# Minibinder variants against a Riboviria coat protein

A tryptophan stood out among the strand residues that made up most of the binding site on this Riboviria coat protein. The same strands carried methionine, isoleucine and several basic side chains. The binder, a helical protein of 63 residues, laid its third helix across them.

Target sequence: MAQASNIVINDGANTPVSHTFTPIGKDDKGVFWWEQTTPNPANPLGAKRISYRQTRVMDNGSQLTSKSTCIYMLHVPTLETLGTNDAGIIPPPTLAYKEVARVQFDLPDRSVKQERKDTRVLLLNLLAVNDIVKTIDDLQPIYA

Starting binder sequence: SSEEMRARLAEIRRLFDAGDYEAYNRAIDEYQEKYQGDWAASDEADQLFWELTEEDVDREYQQ

This is the structural model for those sequences.
């Protein structure tokens, strides 16, 4: 069954905040979207989003070259802090910056389910390794 | 050929930028049919797709 449901995940705050991402649906470019509904963003443009695209490399008749490519992206915007201007009007929100995390799996049709599961789980565990965490959280380089 | 592949990817990007998503999707289907079984061609297209998805998000902030 392929019907999308809410995604509920915690962030990395000291007291983790539960985020709910509600399915929006598939756009006219073939990308499926979820949008943050909890915590409610102060401005809808500041909502976090998850996107998903699947593509297939069809087999050229040999059954050995087909694969599915699954691309998930997490889009985390940060808007500029809005202040009241001299006329008392709140200016339109602008993007200060954003983070984007992308995970791509290239999953050959000839692979077995356990291999695909192990690939996903190894990636999940890799992101929790202390030295890897430091490269992301602290922007530390890896030393040879 | 690498020249033909790059030309097809450039056309896919042009159609996306023009907002002609029916033609964009059709060009993607043709690319996938032409390069069946070609993982290198698939990799190039996948890189384009995630770039275009990020650019879509960026456009929401340019109003």

All structures and changes in binding described here were computed, and none was measured. Each variant was made from the best design so far, called the parent, and its edits were carried forward only if it ranked higher.

## 1. D46T

Binder Asp46, in helix 3, hydrogen-bonded to target Thr69 and packed against Thr69, Ile71 and Gln104, close to the like charge of Asp106. Predicted affinity for D46T was compromised. The variant could not be placed reliably. Threonine removed a possible repulsion, but its branched side chain may have been a poor substitute in aspartate's polar contact.

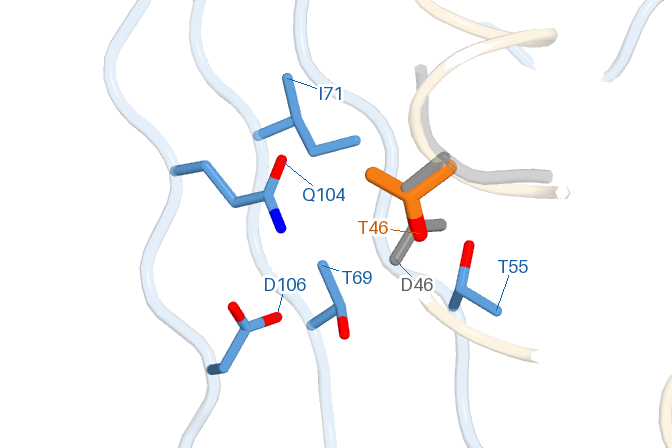
D46T, with the old side chain in gray, the new one in orange, and target Thr55, Thr69, Ile71, Gln104 and Asp106 in blue. Throughout, dashed lines are the polar contacts of just the one model drawn; only those that persist from model to model count as bonds in the text.

## 2. D46S/T53W

Binder Asp46, the partner of target Thr69, became serine, while binder Thr53, which rested on target Trp33 and Met73, became tryptophan. The pair was predicted to leave the binder holding the target less tightly. No dependable pose emerged. Either serine's shorter reach or the bulk of the indole could have been responsible.

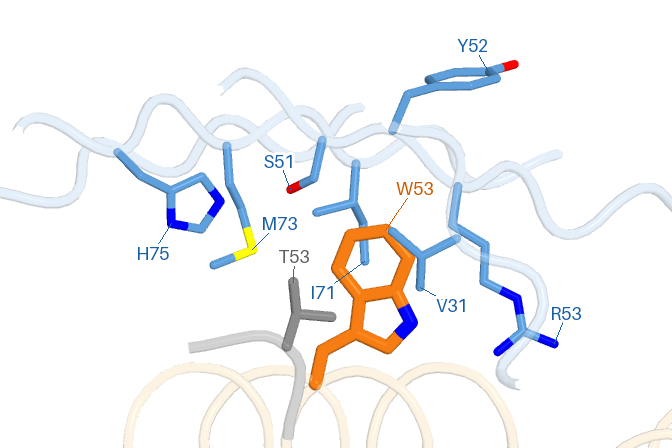
T53W among target Val31, Ser51, Arg53, Ile71, Met73 and His75.

## 3. W50M

Binder Trp50, midway along helix 3, lay against target Met73 and Arg102. Computed against the parent, W50M was positive for binding, and it was carried forward.

Met50 kept both contacts and added target Ile71, suggesting that a slimmer hydrophobic chain fitted these strands better than a rigid indole. Binder Glu54 left target Lys98 for a salt bridge with Arg102, binder Gln36 reached target Asn60, and binder Asp46 lost its hydrogen bond to target Thr69.

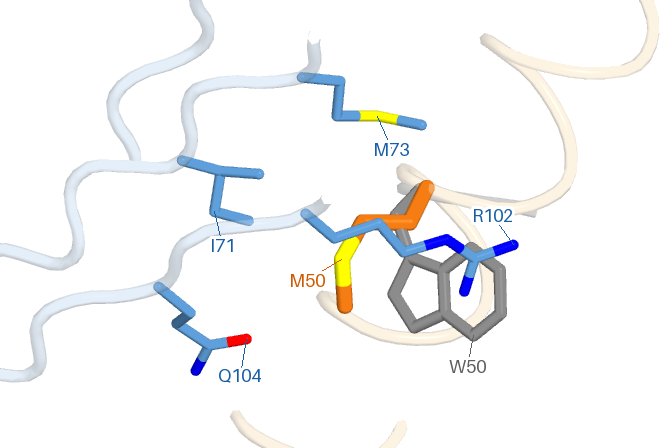
W50M beside target Ile71, Met73, Arg102 and Gln104.

## 4. W39I

Early in helix 3, binder Trp39 hydrogen-bonded to the backbone of target Thr65 and packed against Lys67 and Pro108. Modelled affinity for W39I was severely compromised. Its pose was uncertain, but isoleucine has neither a side-chain hydrogen-bond donor nor a broad flat face, and both losses plausibly mattered.

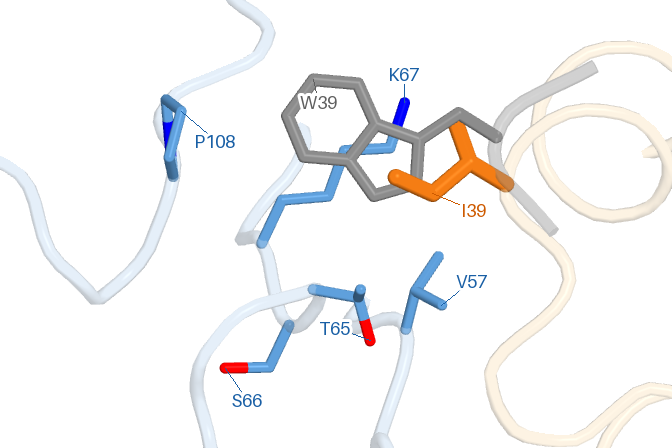
W39I near target Val57, Thr65, Ser66, Lys67 and Pro108.

## 5. Y24E/E60D

Binder Tyr24, in helix 2, leaned on target Lys29, and binder Glu60, late in helix 3, formed a salt bridge with target Arg49. Y24E/E60D was expected to leave the binder attached far less tightly. The new contacts could not be assigned. Losing the ring beside the lysine or shortening the acid beside the arginine might each have contributed.

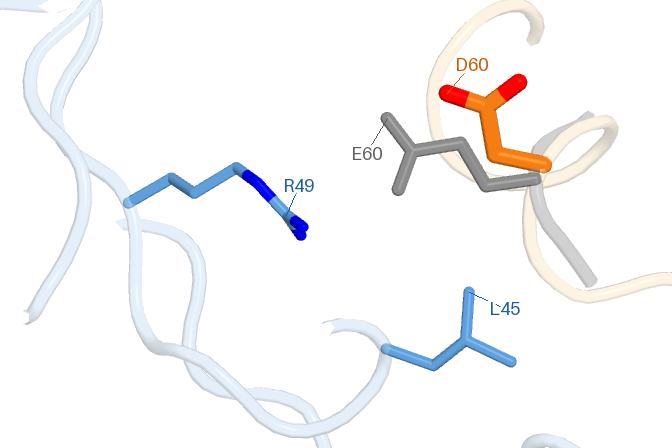
E60D with target Leu45 and Arg49.

## 6. E33Y

Binder Glu33, in helix 2, only grazed target Met58. Relative to the parent, the computed outcome of E33Y was strongly negative for binding. No trustworthy pose was obtained, and the slight original contact did not explain so large a loss.

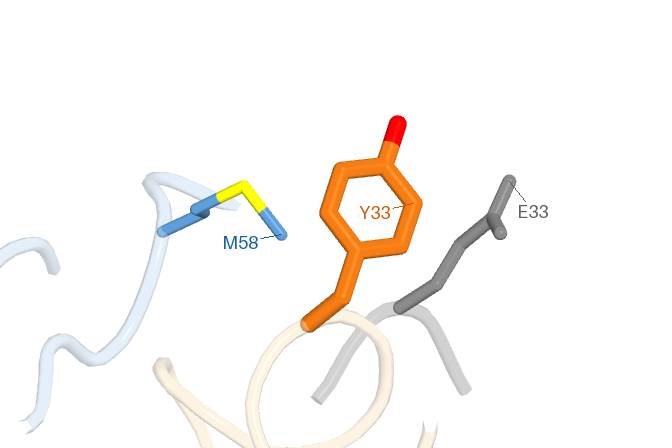
E33Y beside target Met58, with the variant laid onto the parent's pose.

## 7. Q36V

Binder Gln36, in the loop before helix 3, packed against target Met58 and Asn60. Predicted affinity for Q36V fell sharply. The binder's position was unresolved. Short, branched valine may have failed to reach the target's loop or distorted the binder's own turn.

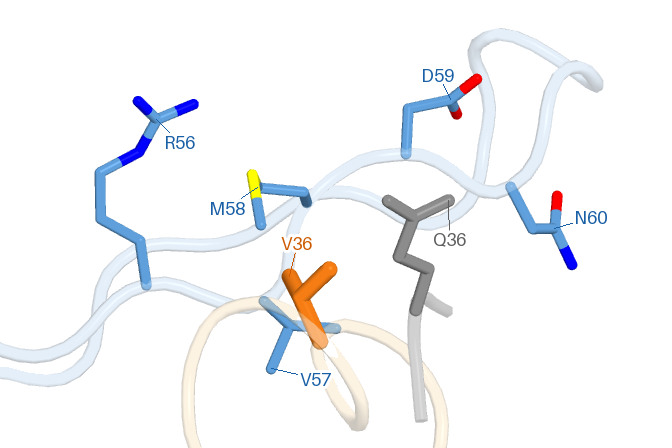
Q36V near target Arg56 through Asn60, with the variant laid onto the parent's pose.

## 8. D58Y/E60D

Two binder acids late in helix 3 changed together: Asp58 had formed a salt bridge with target Lys98, and Glu60 with target Arg49. The pair was predicted to tighten the binder's hold, and both edits joined W50M in the parent.

Binder Tyr58 nestled among target Leu45, Arg49, His75, Pro77, Leu95 and Lys98, hydrogen-bonding to the backbones of Ala47 and His75. Binder Asp60 made no lasting contact. Binder Tyr61 shifted onto target Pro44 and Arg49, giving up Leu79, Leu95 and its hydrogen bond to the Leu45 backbone. A ring that both filled space and satisfied backbone groups may have outweighed the lost salt bridges, although neither edit was tested alone.

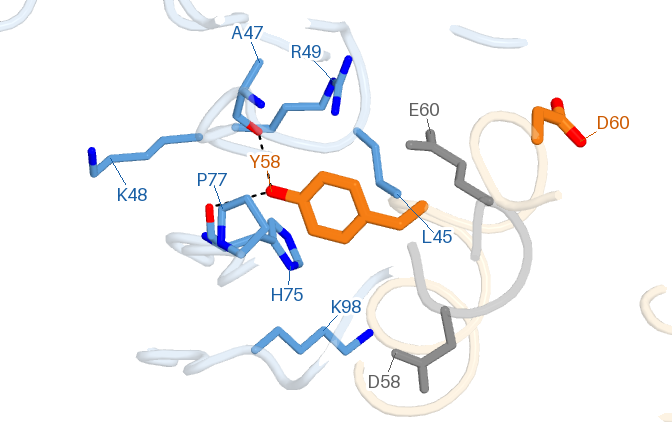
D58Y/E60D with target Leu45, Ala47, Arg49, His75, Pro77 and Lys98, the earlier binder laid onto the variant's pose.

## 9. S42D

Binder Ser42, in helix 3, made only glancing contact with target Val57, Lys67 and Thr69. Against the parent, S42D was computed to be strongly negative for binding.

Asp42 packed against target Val57 and Lys67, formed a salt bridge with Lys67 and hydrogen-bonded to Thr69. However, it also sat near target Asp106, as binder Asp43 and Asp46 already did, and the accumulated negative charge may have cancelled those gains. Farther away, binder Tyr61 lost its packing with target Pro44 and a hydrogen bond to Arg49.

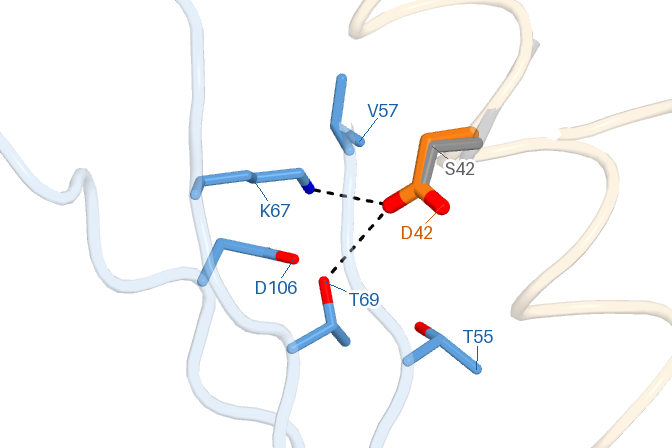
S42D among target Thr55, Val57, Lys67, Thr69 and Asp106.

## 10. Y21L/D56E

Binder Tyr21, in helix 2, covered target Asp28 and Lys29. From helix 3, binder Asp56 formed a salt bridge with the same lysine, close to target Asp27. Modelled affinity for Y21L/D56E was greatly reduced, and no clear pose resulted. Leucine may have covered the loop less well than a ring, or the longer acid may have sat badly between the target's opposite charges.

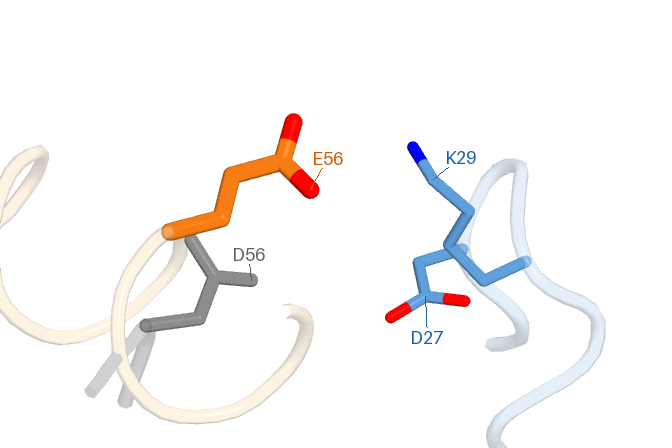
D56E with target Asp27 and Lys29.

## 11. Q36Y/M50V

In the parent, binder Gln36 touched target Met58, and binder Met50 lay across target Ile71, Met73 and Arg102. Q36Y/M50V was expected to leave a much looser complex. Its geometry remained uncertain. Tyrosine could have crowded the loop, and valine could have been too short to reach the strands, but these effects were not separated.

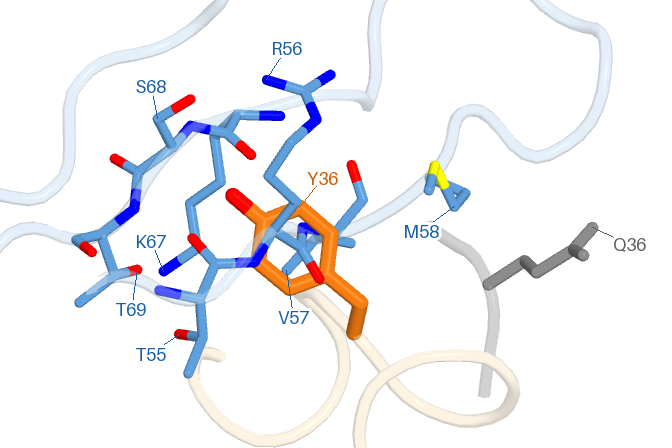
Q36Y near target Thr55, Arg56, Val57, Met58 and Lys67, with the variant laid onto the parent's pose.

## 12. Y24R/E55V

Binder Tyr24 rested on target Lys29, while binder Glu55, in helix 3, just brushed target Lys98. Compared with the parent, the computed effect of Y24R/E55V on binding was strongly negative. The variant had no reliable placement. Arginine would have brought positive charge toward a lysine, and the similar result with Y24E/E60D hinted that the ring itself mattered, though both variants carried a second edit.

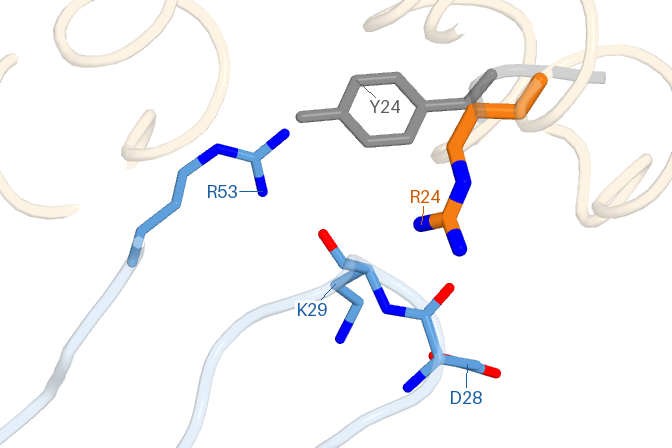
Y24R near target Asp28, Lys29 and Arg53, with the variant laid onto the parent's pose.

## 13. D46I

Binder Asp46 now hydrogen-bonded to target Thr55 and packed against Thr69 and Ile71, still near Asp106. Predicted affinity for D46I was heavily compromised. New contacts could not be read with confidence. Together with the threonine and serine variants, this suggested that aspartate's fit among the target's threonines was worth more than relief from the nearby charge.

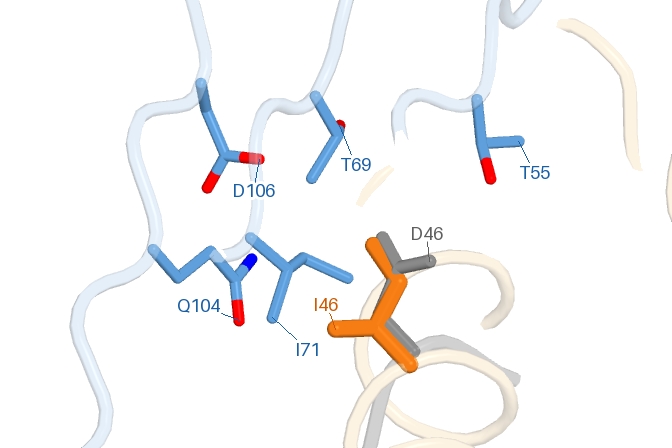
D46I among target Thr55, Thr69, Ile71, Gln104 and Asp106.

## 14. Y21Q/E54Q

Binder Tyr21 lay over target Asp28 and Lys29. Binder Glu54 touched target Val100, formed a salt bridge with Arg102 and made a backbone hydrogen bond to Lys98. Changing both to glutamine was predicted to leave the binder bound far more weakly. The pose was not established. A neutral amide could replace neither the ring's surface nor the acid's charge, so either loss might have counted.

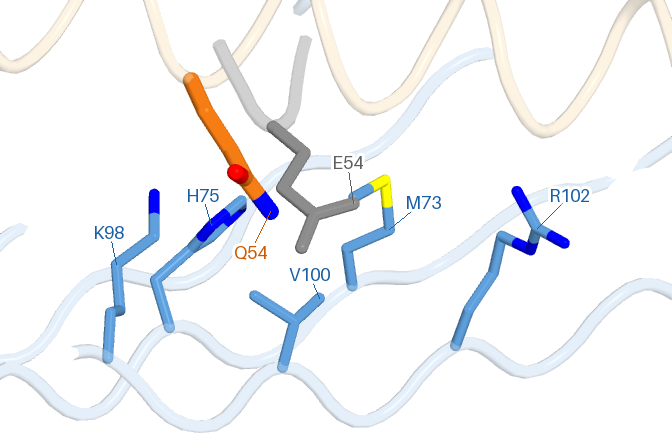
E54Q with target Met73, His75, Lys98, Val100 and Arg102.

## 15. G37Q/W39H

Binder Gly37, in the loop, shared a backbone-to-backbone hydrogen bond with target Met58. Binder Trp39 bonded to the backbone of target Thr65 and lay against Lys67 and Pro108. Computed against the parent, G37Q/W39H was very unfavorable for binding.

His39 kept target Thr65 and Lys67 but lost Pro108, and binder Gln37 had no persistent contact. The loop may have needed glycine's backbone freedom, and the smaller ring probably offered too little surface.

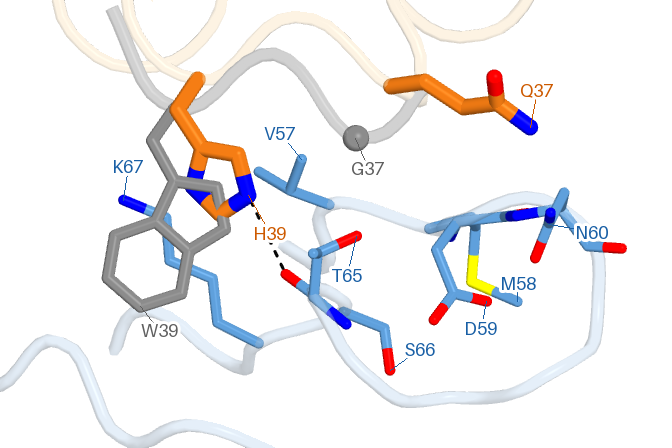
G37Q/W39H near target Val57, Met58, Asn60, Thr65 and Lys67.

## 16. W39M

Binder Trp39, which spanned target Thr65, Lys67 and Pro108, became methionine. Modelled affinity for W39M was reduced. Met39 retained only the packing against target Lys67. Isoleucine, histidine and methionine each lacked part of what tryptophan offered, which suggested that this position favored a hydrogen-bond donor and a large surface together.

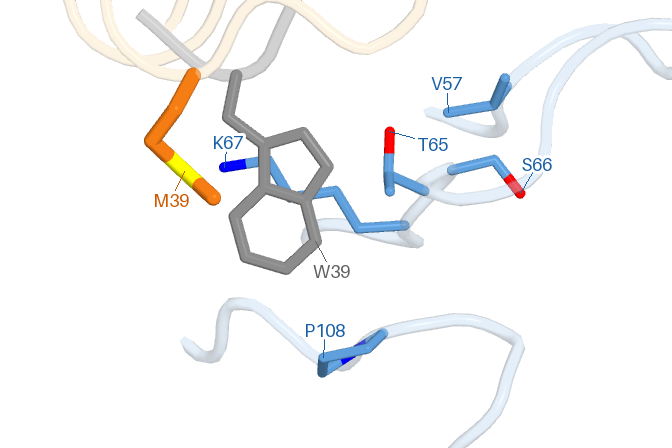
W39M beside target Val57, Thr65, Ser66, Lys67 and Pro108.

## 17. T53Y

Binder Thr53 sat against target Trp33 and Met73. T53Y was expected to leave the binder gripping much less tightly. No convincing pose was found. As with the earlier variant containing T53W, there was probably too little room for a large ring between the helix and the strands.

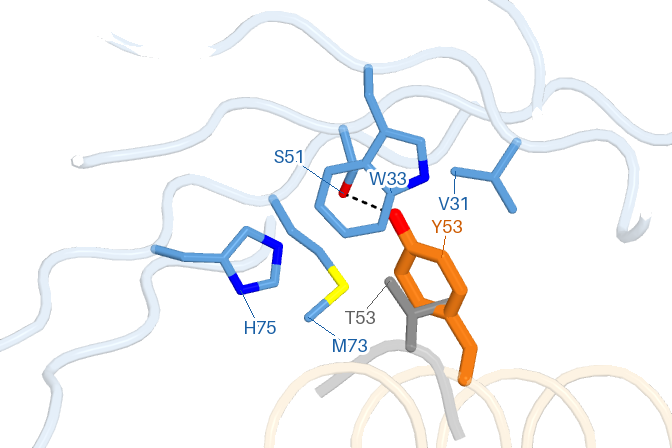
T53Y among target Val31, Trp33, Ser51, Met73 and His75.

## 18. Q36K/Y58D

Binder Gln36 touched target Met58, and binder Tyr58 occupied the pocket around target Leu45, His75 and Pro77, with hydrogen bonds to its backbone. Against the parent, the computed outcome of Q36K/Y58D was about flat for binding, so the parent was retained.

Binder Lys36 reached target Met58 and Asn60, while binder Asp58 traded the pocket for its former salt bridge with target Lys98. Binder Asp60 paired with target Arg49, and binder Tyr61 moved from target Pro44 and Arg49 back to Leu79 and the Leu45 backbone. These gains may have offset the missing ring, or the ring may have contributed less than its contacts implied.

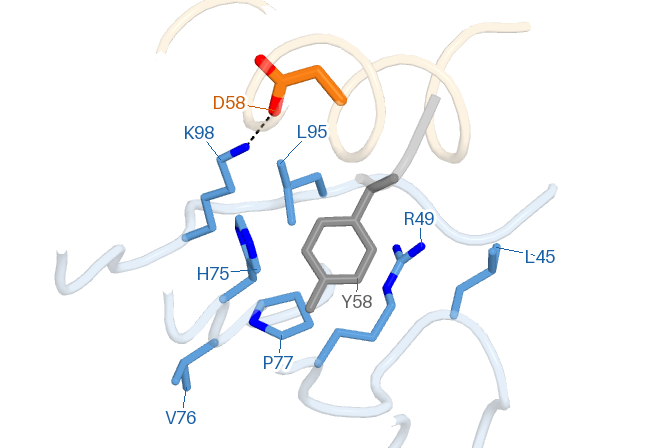
Y58D with target Leu45, Arg49, His75, Pro77, Leu95 and Lys98.

## 19. Q32F/M50I

Binder Gln32, in helix 2, skimmed target Thr55 and Arg56, and binder Met50 contacted target Ile71, Met73 and Arg102. Predicted affinity for Q32F/M50I was improved, and both edits were kept.

Binder Phe32 packed against target Thr55. Binder Ile50 held target Ile71 and Arg102 but lost Met73, and binder Tyr61 lost its hydrogen bond to target Arg49. The gain might have come from the added aromatic packing, a less flexible side chain at position 50, or both.

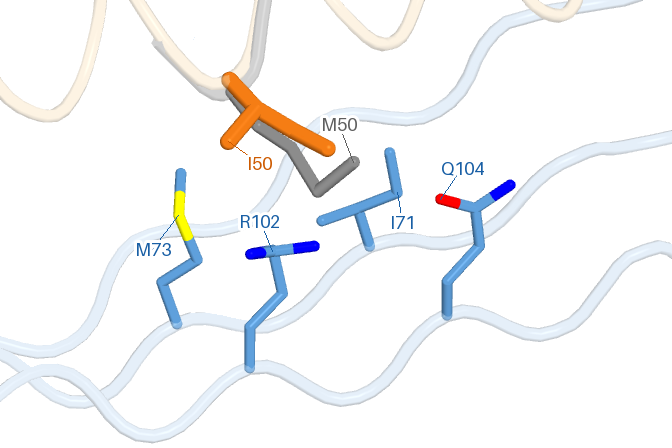
M50I beside target Ile71, Met73, Arg102 and Gln104.

## The best design

Variant 19 ranked highest and was predicted to bind far better than the starting binder, from which it differed by Q32F/W50I/D58Y/E60D. Its interface was modelled with confidence.

Final binder sequence: SSEEMRARLAEIRRLFDAGDYEAYNRAIDEYFEKYQGDWAASDEADQLFIELTEEDVYRDYQQ

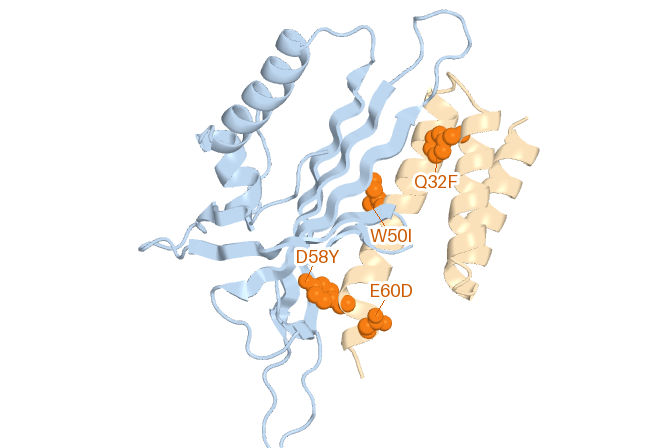
The whole final complex, with the target in pale blue, the binder in pale orange and the side chains that differ from the start as orange spheres.

## What this target wants from a binder

The predictions favored an interface carried by helix 3. That meant tryptophan at binder position 39 to span target Thr65, Lys67 and Pro108, and aspartate at 46 beside the target's threonines. Binder position 50 suited a medium-sized hydrophobic residue, methionine or isoleucine, against target Ile71, and position 53 suited compact threonine against target Trp33. Tyrosine at binder position 58 filled the pocket by target His75, although aspartate did about as well when accompanied by Q36K.

Elsewhere on the binder, the favored designs kept Tyr21 and Tyr24 around target Lys29, and Gly37 with a long, unbranched polar residue at 36 beside target Met58. The best design also placed binder Phe32 on target Thr55 and retained the binder's Glu54 and Asp56. Most of these preferences rested on paired edits and were less certain.

The predictions argued against large rings at binder positions 33 and 53, valine at 36, smaller residues at 39, threonine or isoleucine at 46, and a further acid at 42 near target Asp106.